Side-chain replacements in a minibinder against an Enterobacteriaceae PAC domain-containing protein

The target was a PAC domain-containing protein from Enterobacteriaceae.

Target sequence: MTDRFLITPHSTTLTYRIGEGEEITQEIPLYIVFDIISQEIVGIYGSLEEAQLKKAELEEKLKSTLRPRMR

Starting binder sequence: SISFLSWSPDEKRRFKLLIEEMERRGMKKTVDRLIEKGGIAIIFLNIHFSHFYNRVKARNPNLSDEEVAEMFVDYMIEKNFEVDEGGGVEFAN

A model of the two together, with the target as the first chain:
């Protein structure tokens, strides 16, 4: 609840064809980084590691913006 | 030349409108990168757009699908939409 940026794991099943080729059915894992305050998707990644890196980047940017340090 | 058989006719139509608007607005390099990364990046873009579409239509039900696509492309440009090396998609700002 206090985390602003959520990572949600998902899977989608896709059936598609390239040109006149065979039908391909593929399950595609994905990870969505979501900003609960703006209600916007920030990014979608194929691995948890990529999503975690983006979340960490956003959290660090947020600290710099909201809590400036006196020096 | 990719046919998404599991997408509904409405999804296909809306995604086609999005791609056409991206090309009209000079985002051909981005479209080329989506194609280069294969179906994964296109699927991720469609998920992103579908979320946006549903939010916008819930608050503005009278907007046409063309208008929503135009709004999403405006948003992509404003937020610096990127297709990354692994086929992920993000707003890089």
């Amino acid at each position: 609840m206090t985390d602003r940026f959520l990572i949600t794991p998902h899977s989608t099943t896709l059936t598609y064809r390239i040109g006149e080729g065979e039908e391909i059915t593929q399950e595609i894992p994905l990870y969505i980084v979501f900003d609960i305050i703006s209600q916007e998707i920030v990014g979608i990644y194929g691995s948890l590691e990529e999503a975690q890196l983006k979340k960490a980047e956003l959290e660090e940017k947020l600290k710099s913006t909201l809590r400036p340090r006196m020096r | 030349s990719i046919s998404f058989l599991s997408w509904s006719p409405d999804e296909k139509r809306r995604f086609k409108l999005l791609i056409e608007e991206m090309e009209r607005r000079g985002m051909k390099k981005t479209v080329d990168r989506l194609i280069e990364k294969g179906g994964i990046a296109i699927i991720f873009l469609n998920i992103h757009f579908s979320h946006f579409y549903n939010r916008v239509k819930a608050r503005n039900p009278n907007l046409s699908d063309e208008e929503v696509a135009e709004m999403f492309v405006d948003y992509m440009i404003e937020k610096n939409f990127e297709v990354d090396e692994g086929g992920g998609v993000e707003f890089a700002n």

The structures described here were computed, and every binding outcome was inferred from them rather than measured.

Step 1 applied S3G/Y75F to the starting design, the first incumbent. Binder Ser3, in the first strand, had paired backbone to backbone with target Arg17, and binder Tyr75 had hydrogen-bonded to target Glu40. Predicted affinity was far lower, and the pair was dropped. The binder could no longer be placed reliably on the target. Glycine may have loosened the strand, and phenylalanine lacks the hydroxyl for the hydrogen bond, but the two effects could not be separated.

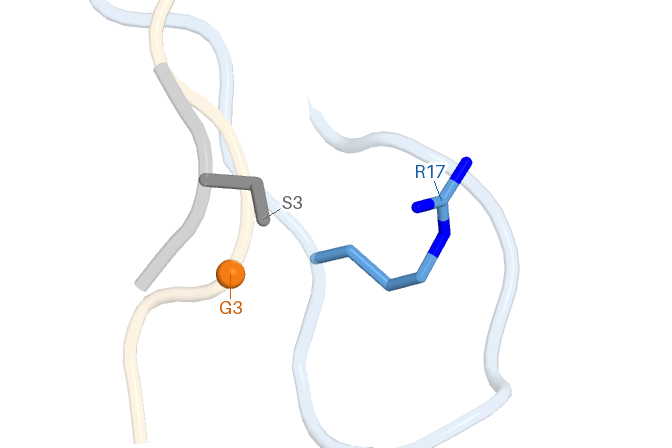
S3G beside target Arg17, with the old side chain in gray, the new one in orange and the target in blue. Each close-up shows one of several predicted models, with close polar atoms joined by dashes; the description keeps to bonds found in a majority of the models.

Step 2 made the replacement G39P in the binder's third helix, where Gly39 had no lasting contact with the target. It was expected to enhance affinity greatly, and this variant became the incumbent. Pro39 rested against target Tyr16, while binder His51 lost its hydrogen bond to the backbone of target Gln39. Proline probably helped by offering a nonpolar ring to the aromatic side chain and by stiffening a flexible position.

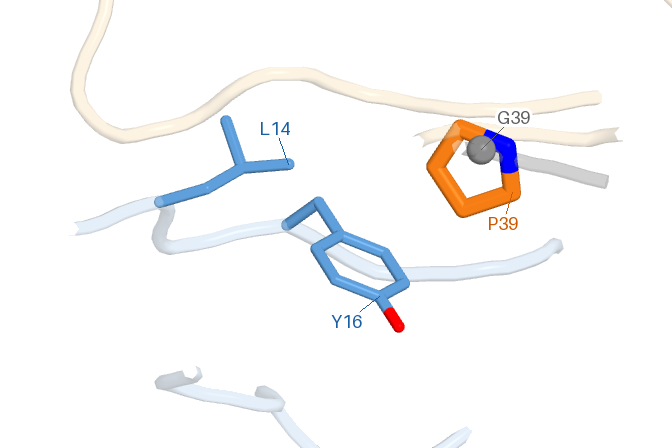
G39P with target Leu14 and Tyr16.

In step 3, V89Y altered the binder's third strand, where Val89 had both paired with the backbone of target Ile44 and packed against that residue. Predicted affinity was lower, so valine stayed. Tyr89 kept no consistent hold on the target, although binder Glu90 gained contact with target Tyr45. The large ring may have fitted poorly where a compact, strand-favoring valine had let the backbones meet.

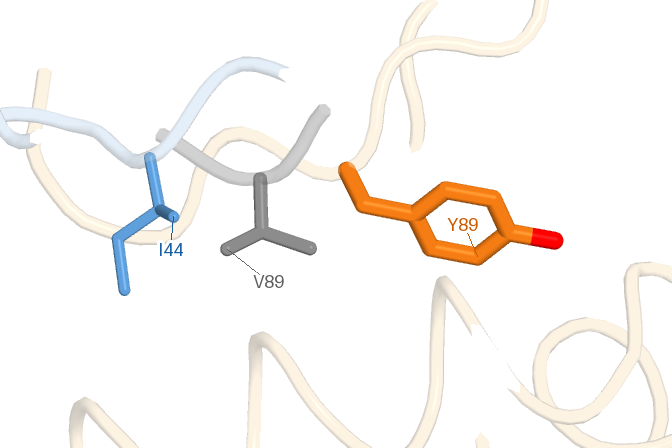
V89Y next to target Ile44.

Step 4 tested L5Y in the loop after the binder's first strand. Leu5 had formed a backbone hydrogen bond with target Thr15 and lain against Thr15, Tyr16 and Glu23. The replacement was expected to reduce affinity and was not kept. Tyr5 retained the Thr15 and Glu23 contacts and now touched and hydrogen-bonded to target Arg17, but it left Tyr16. The new polar contact may have been worth less than leucine's nonpolar fit against that ring.

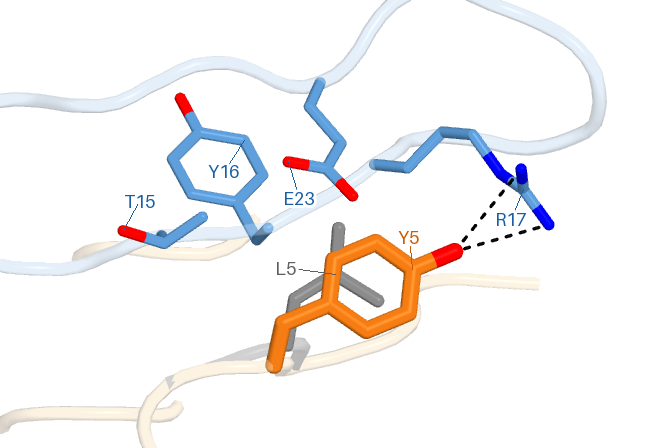
L5Y among target Thr15, Tyr16, Arg17 and Glu23.

Step 5, F44Q, changed a third-helix residue of the binder whose ring had spanned target Ile28, Leu30, Ile44, Tyr45 and Gly46. The variant had lower predicted affinity and was set aside. Gln44 reached only target Leu30 and Ile44, adding a hydrogen bond to the latter's backbone, and binder Val89 stopped packing against Ile44. A polar amide apparently could not make up for the ring's coverage of this largely hydrophobic patch.

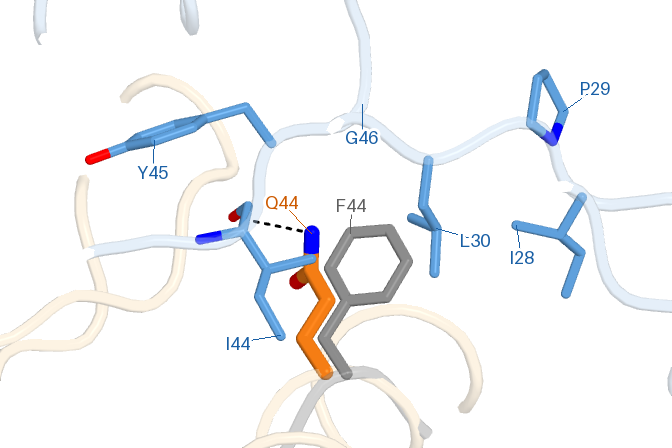
F44Q facing target Ile28, Leu30, Ile44, Tyr45 and Gly46.

Step 6 combined S6G/F44L. Binder Ser6, a loop residue, had touched target Thr15 and bonded to its backbone through both main chain and side chain, while Phe44 had covered the hydrophobic patch. Predicted affinity came out far lower, and the incumbent stood. No dependable model of the complex emerged. Losing the serine hydroxyl and shrinking the hydrophobic side chain could each have contributed.

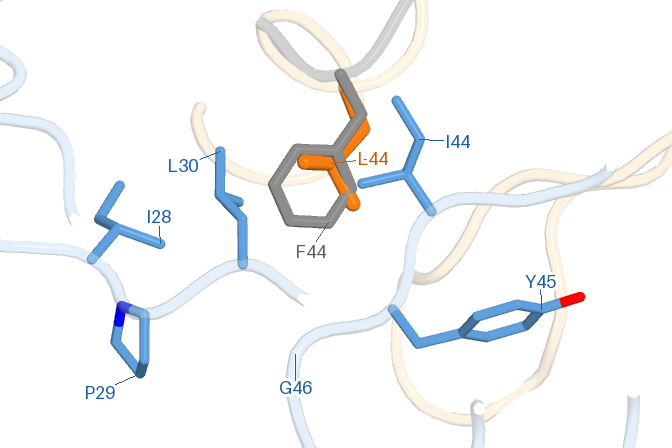
F44L with target Ile28, Leu30, Ile44, Tyr45 and Gly46.

In step 7 the replacements were S1L/P39L. Binder Ser1 had made a backbone hydrogen bond with target Gly19, and Pro39 had leaned on target Tyr16. Together they were expected to reduce affinity, and neither was retained. Leu1 preserved the backbone bond and Leu39 touched target Leu14 as well as Tyr16, but binder Phe44 lost target Ile28. A longer, more flexible residue at position 39 may have shifted the helix, though a cost from Leu1 could not be excluded.

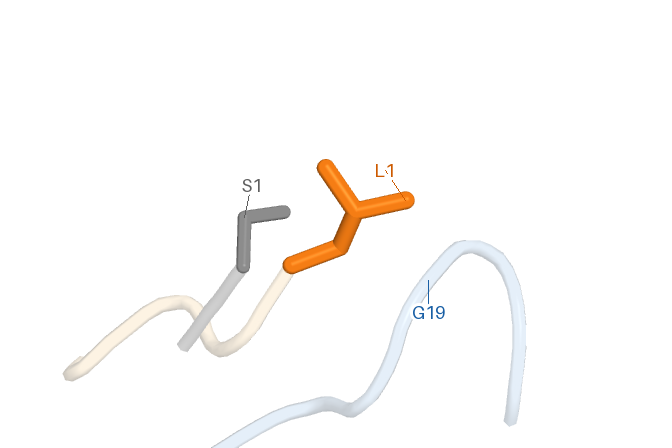
S1L near target Gly19.

Step 8 introduced S3E/F44A, at the binder serine paired with target Arg17 and the phenylalanine lying across the hydrophobic patch. Predicted affinity was lower than the incumbent's, and the pair was discarded. Glu3 simply maintained the backbone pairing. Ala44 touched only target Ile44, against which binder Val89 no longer packed. Removal of the ring was the likelier cause, in line with F44Q, although this step did not isolate it.

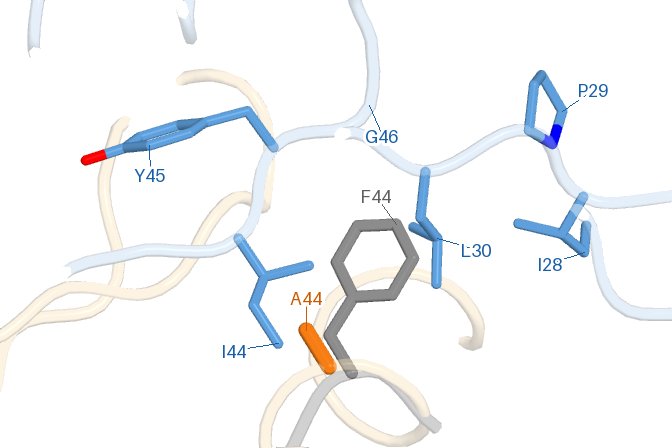
F44A opposite target Ile28, Leu30, Ile44, Tyr45 and Gly46.

Step 9 tried F4R/H48S. Phe4, in the binder's first strand, had contacted target Leu14, and His48, in its third helix, had sat against target Ile41 and Ile44. The pair was expected to reduce affinity and went no further. Arg4 only grazed target Thr15, and Ser48 scarcely reached the isoleucines. Binder Ser1, Ile2 and Ser3 also lost their contacts with target Gly19, Tyr16 and Arg17, respectively. This suggested that Phe4 had helped hold the strand down, though the thinner packing at position 48 may also have mattered.

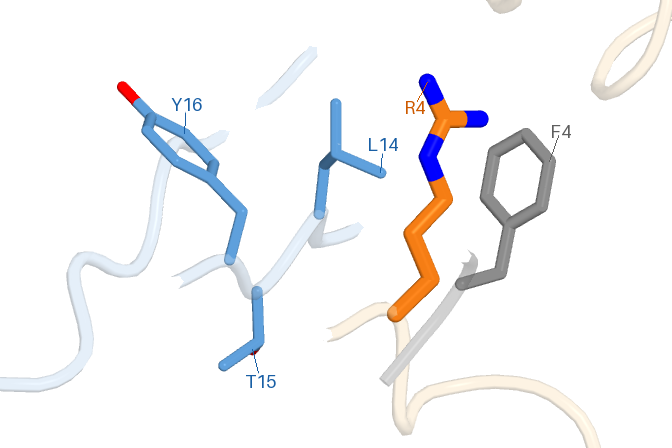
F4R alongside target Leu14, Thr15 and Tyr16.

Step 10 made P39M/A92F. Binder Pro39 had met target Tyr16, while Ala92, in a loop near the binder's C terminus, had just brushed target Lys54. Predicted affinity was lower, leaving the incumbent in place. Phe92 made only glancing contact with target Lys54, Glu57 and Lys61. Met39 reached target Leu14 and Tyr16, and binder Phe44 again lost target Ile28. The resemblance to P39L suggested that proline seated the helix better than longer side chains, but each comparison included a second replacement.

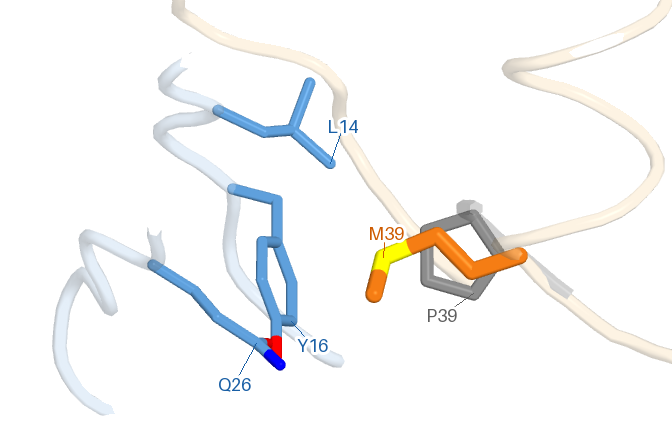
P39M with target Leu14, Tyr16 and Gln26.

In step 11, S3E/D84S changed binder Ser3, the backbone partner of target Arg17, and Asp84, which lay in the binder's second strand close to the likewise negative target Glu50. Predicted affinity was higher, and both replacements joined Pro39 in the incumbent. Glu3 added a salt bridge to its pairing with Arg17, Ser84 hardly touched Glu50, and binder Glu90 gained packing against target Tyr45. Added attraction and relieved repulsion were both plausible reasons. Neither replacement was tested alone, and Glu3 had not formed this bridge in step 8.

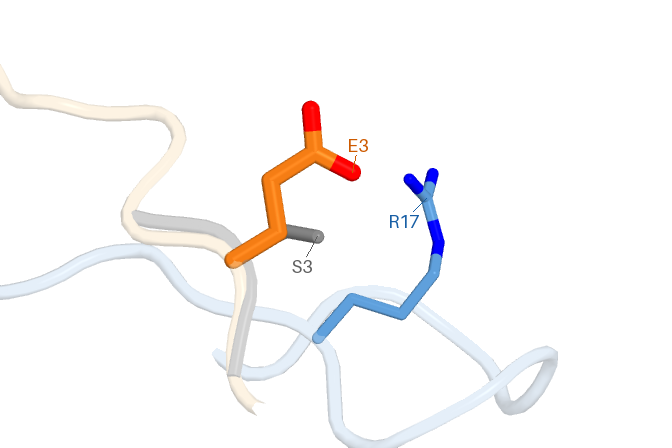
S3E beside target Arg17.

Step 12 examined H48M. In the incumbent, binder His48 had hydrogen-bonded to the backbone of target Ile41 and packed against Ile41 and Ile44. Methionine was expected to enhance affinity and was carried forward. Met48 contacted only target Ile44, while binder His51 regained its bond to the backbone of target Gln39. The contacts did not fully explain the gain. A flexible, nonpolar side chain may have suited these isoleucines better than histidine, which is costly to remove from water.

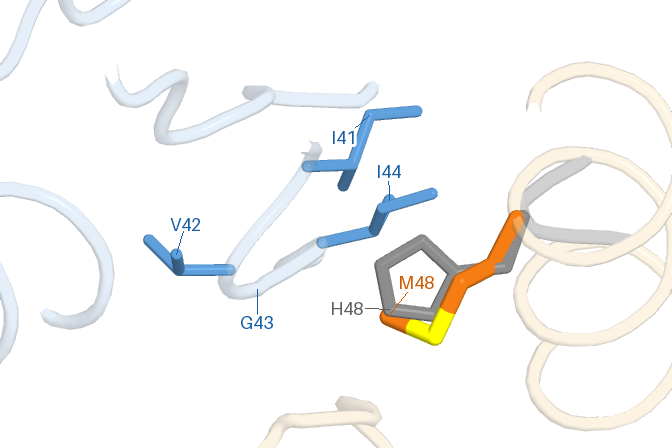
H48M against target Ile41, Val42, Gly43 and Ile44.

Step 13 placed E90Y in the binder's third strand. Glu90 had touched and hydrogen-bonded to target Tyr45 and formed a salt bridge with target Lys54. Predicted affinity was about the same, so glutamate remained. Tyr90 lay against both residues without those polar bonds, and binder Val89 lost its packing with target Ile44. Contact from the ring may have roughly offset the losses, or the polar bonds may have contributed little.

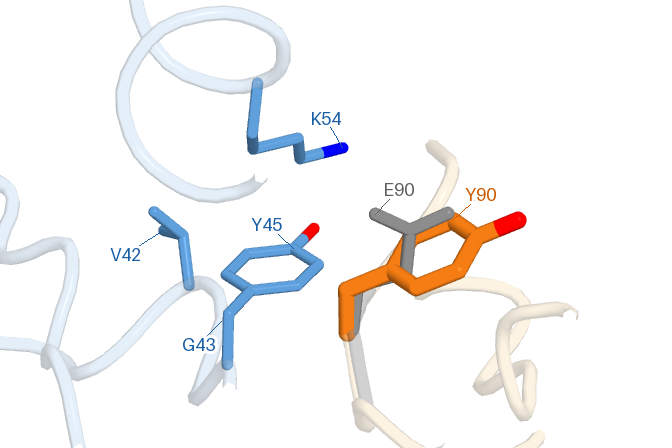
E90Y with target Val42, Gly43, Tyr45 and Lys54.

Step 14 brought I40T to the binder's third helix, where Ile40 had rested on target Ile28. This left predicted affinity essentially unchanged, and the incumbent was retained. Thr40 still met Ile28, and binder Met48 picked up contacts with target Ile41 and Gly43. Threonine branches near the backbone as isoleucine does, which probably preserved enough of the shape.

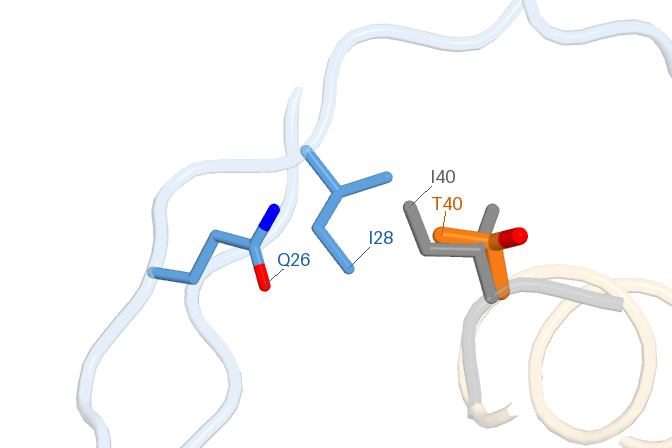
I40T near target Gln26 and Ile28.

In step 15, H51V replaced a histidine further along that helix, which had bonded to the backbone of target Gln39 and touched target Ile41. No appreciable change in affinity was expected, and histidine stayed. Val51 kept the Ile41 contact without the hydrogen bond. Binder Arg55 stopped packing against Gln39, while binder Met48 gained target Ile41 and Gly43. The hydrogen bond appeared dispensable, which also made it a doubtful explanation for step 12.

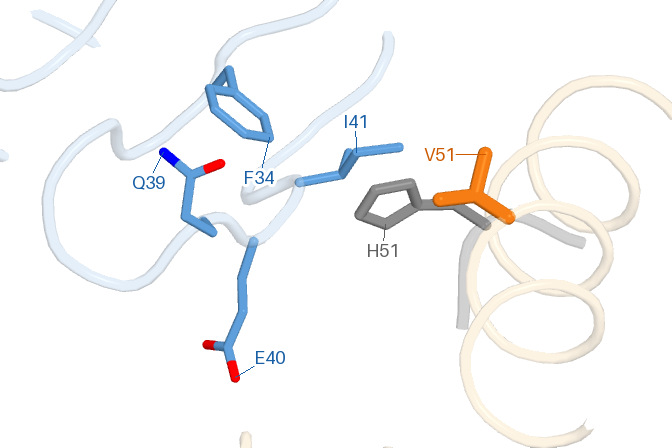
H51V among target Phe34, Gln39, Glu40 and Ile41.

Step 16 tested E90S at the binder glutamate that had engaged target Tyr45 and Lys54. Predicted affinity stayed about level, and the replacement was not adopted. Ser90 hydrogen-bonded to Tyr45 but gave up the packing and the salt bridge, and binder Met48 gained contact with target Gly43. Taken with E90Y, this suggested that the bridge to Lys54 added little, as is common when water competes for charged groups.

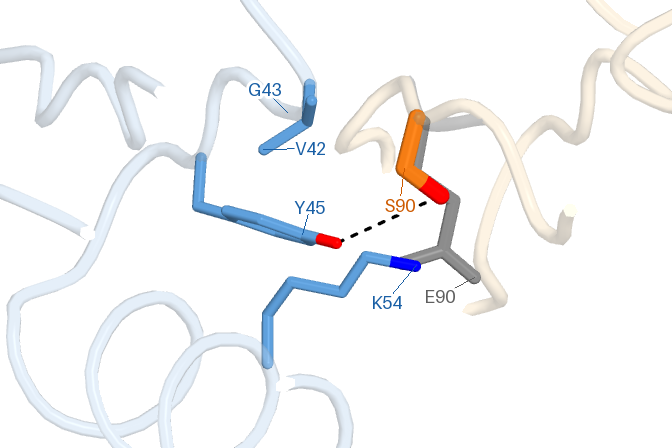
E90S beside target Val42, Gly43, Tyr45 and Lys54.

The best design overall was the incumbent from step 12, which carried S3E/G39P/H48M/D84S and had far higher predicted affinity than the start.

Final binder sequence: SIEFLSWSPDEKRRFKLLIEEMERRGMKKTVDRLIEKGPIAIIFLNIMFSHFYNRVKARNPNLSDEEVAEMFVDYMIEKNFEVSEGGGVEFAN

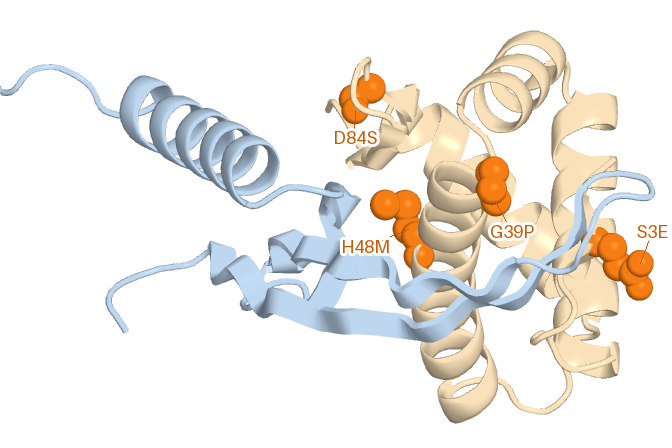
The final complex, with the target in pale blue, the binder in pale orange and the side chains that differ from the start as orange spheres.

The predictions favored a binder that paired backbones with the target on either side of a hydrophobic helix face. Binder residues 1 to 6 ran along target Thr15 to Gly19, and binder Val89 and Phe91 paired with target Ile44 and Val42. Leucine at binder position 5 and valine at 89 were each preferred to tyrosine. On the helix, the preferred residues were proline at 39 against target Tyr16, phenylalanine at 44 across the patch around target Leu30 and Ile44, and methionine at 48. Evidence from paired replacements also supported keeping binder Phe4 and Ser6, with glutamate at 3 facing target Arg17 and a neutral residue at 84 near target Glu50.

Binder positions 40, 51 and 90 tolerated the alternatives tried. The predictions argued against making position 44 small or polar and, less certainly, against glycine at 3 or 6, arginine at 4 and long side chains at 39. Variants that gained a hydrogen bond by giving up nonpolar contact at position 5 or 44 had lower predicted affinity, so the models favored preserving hydrophobic fit and backbone pairing before adding polar contacts.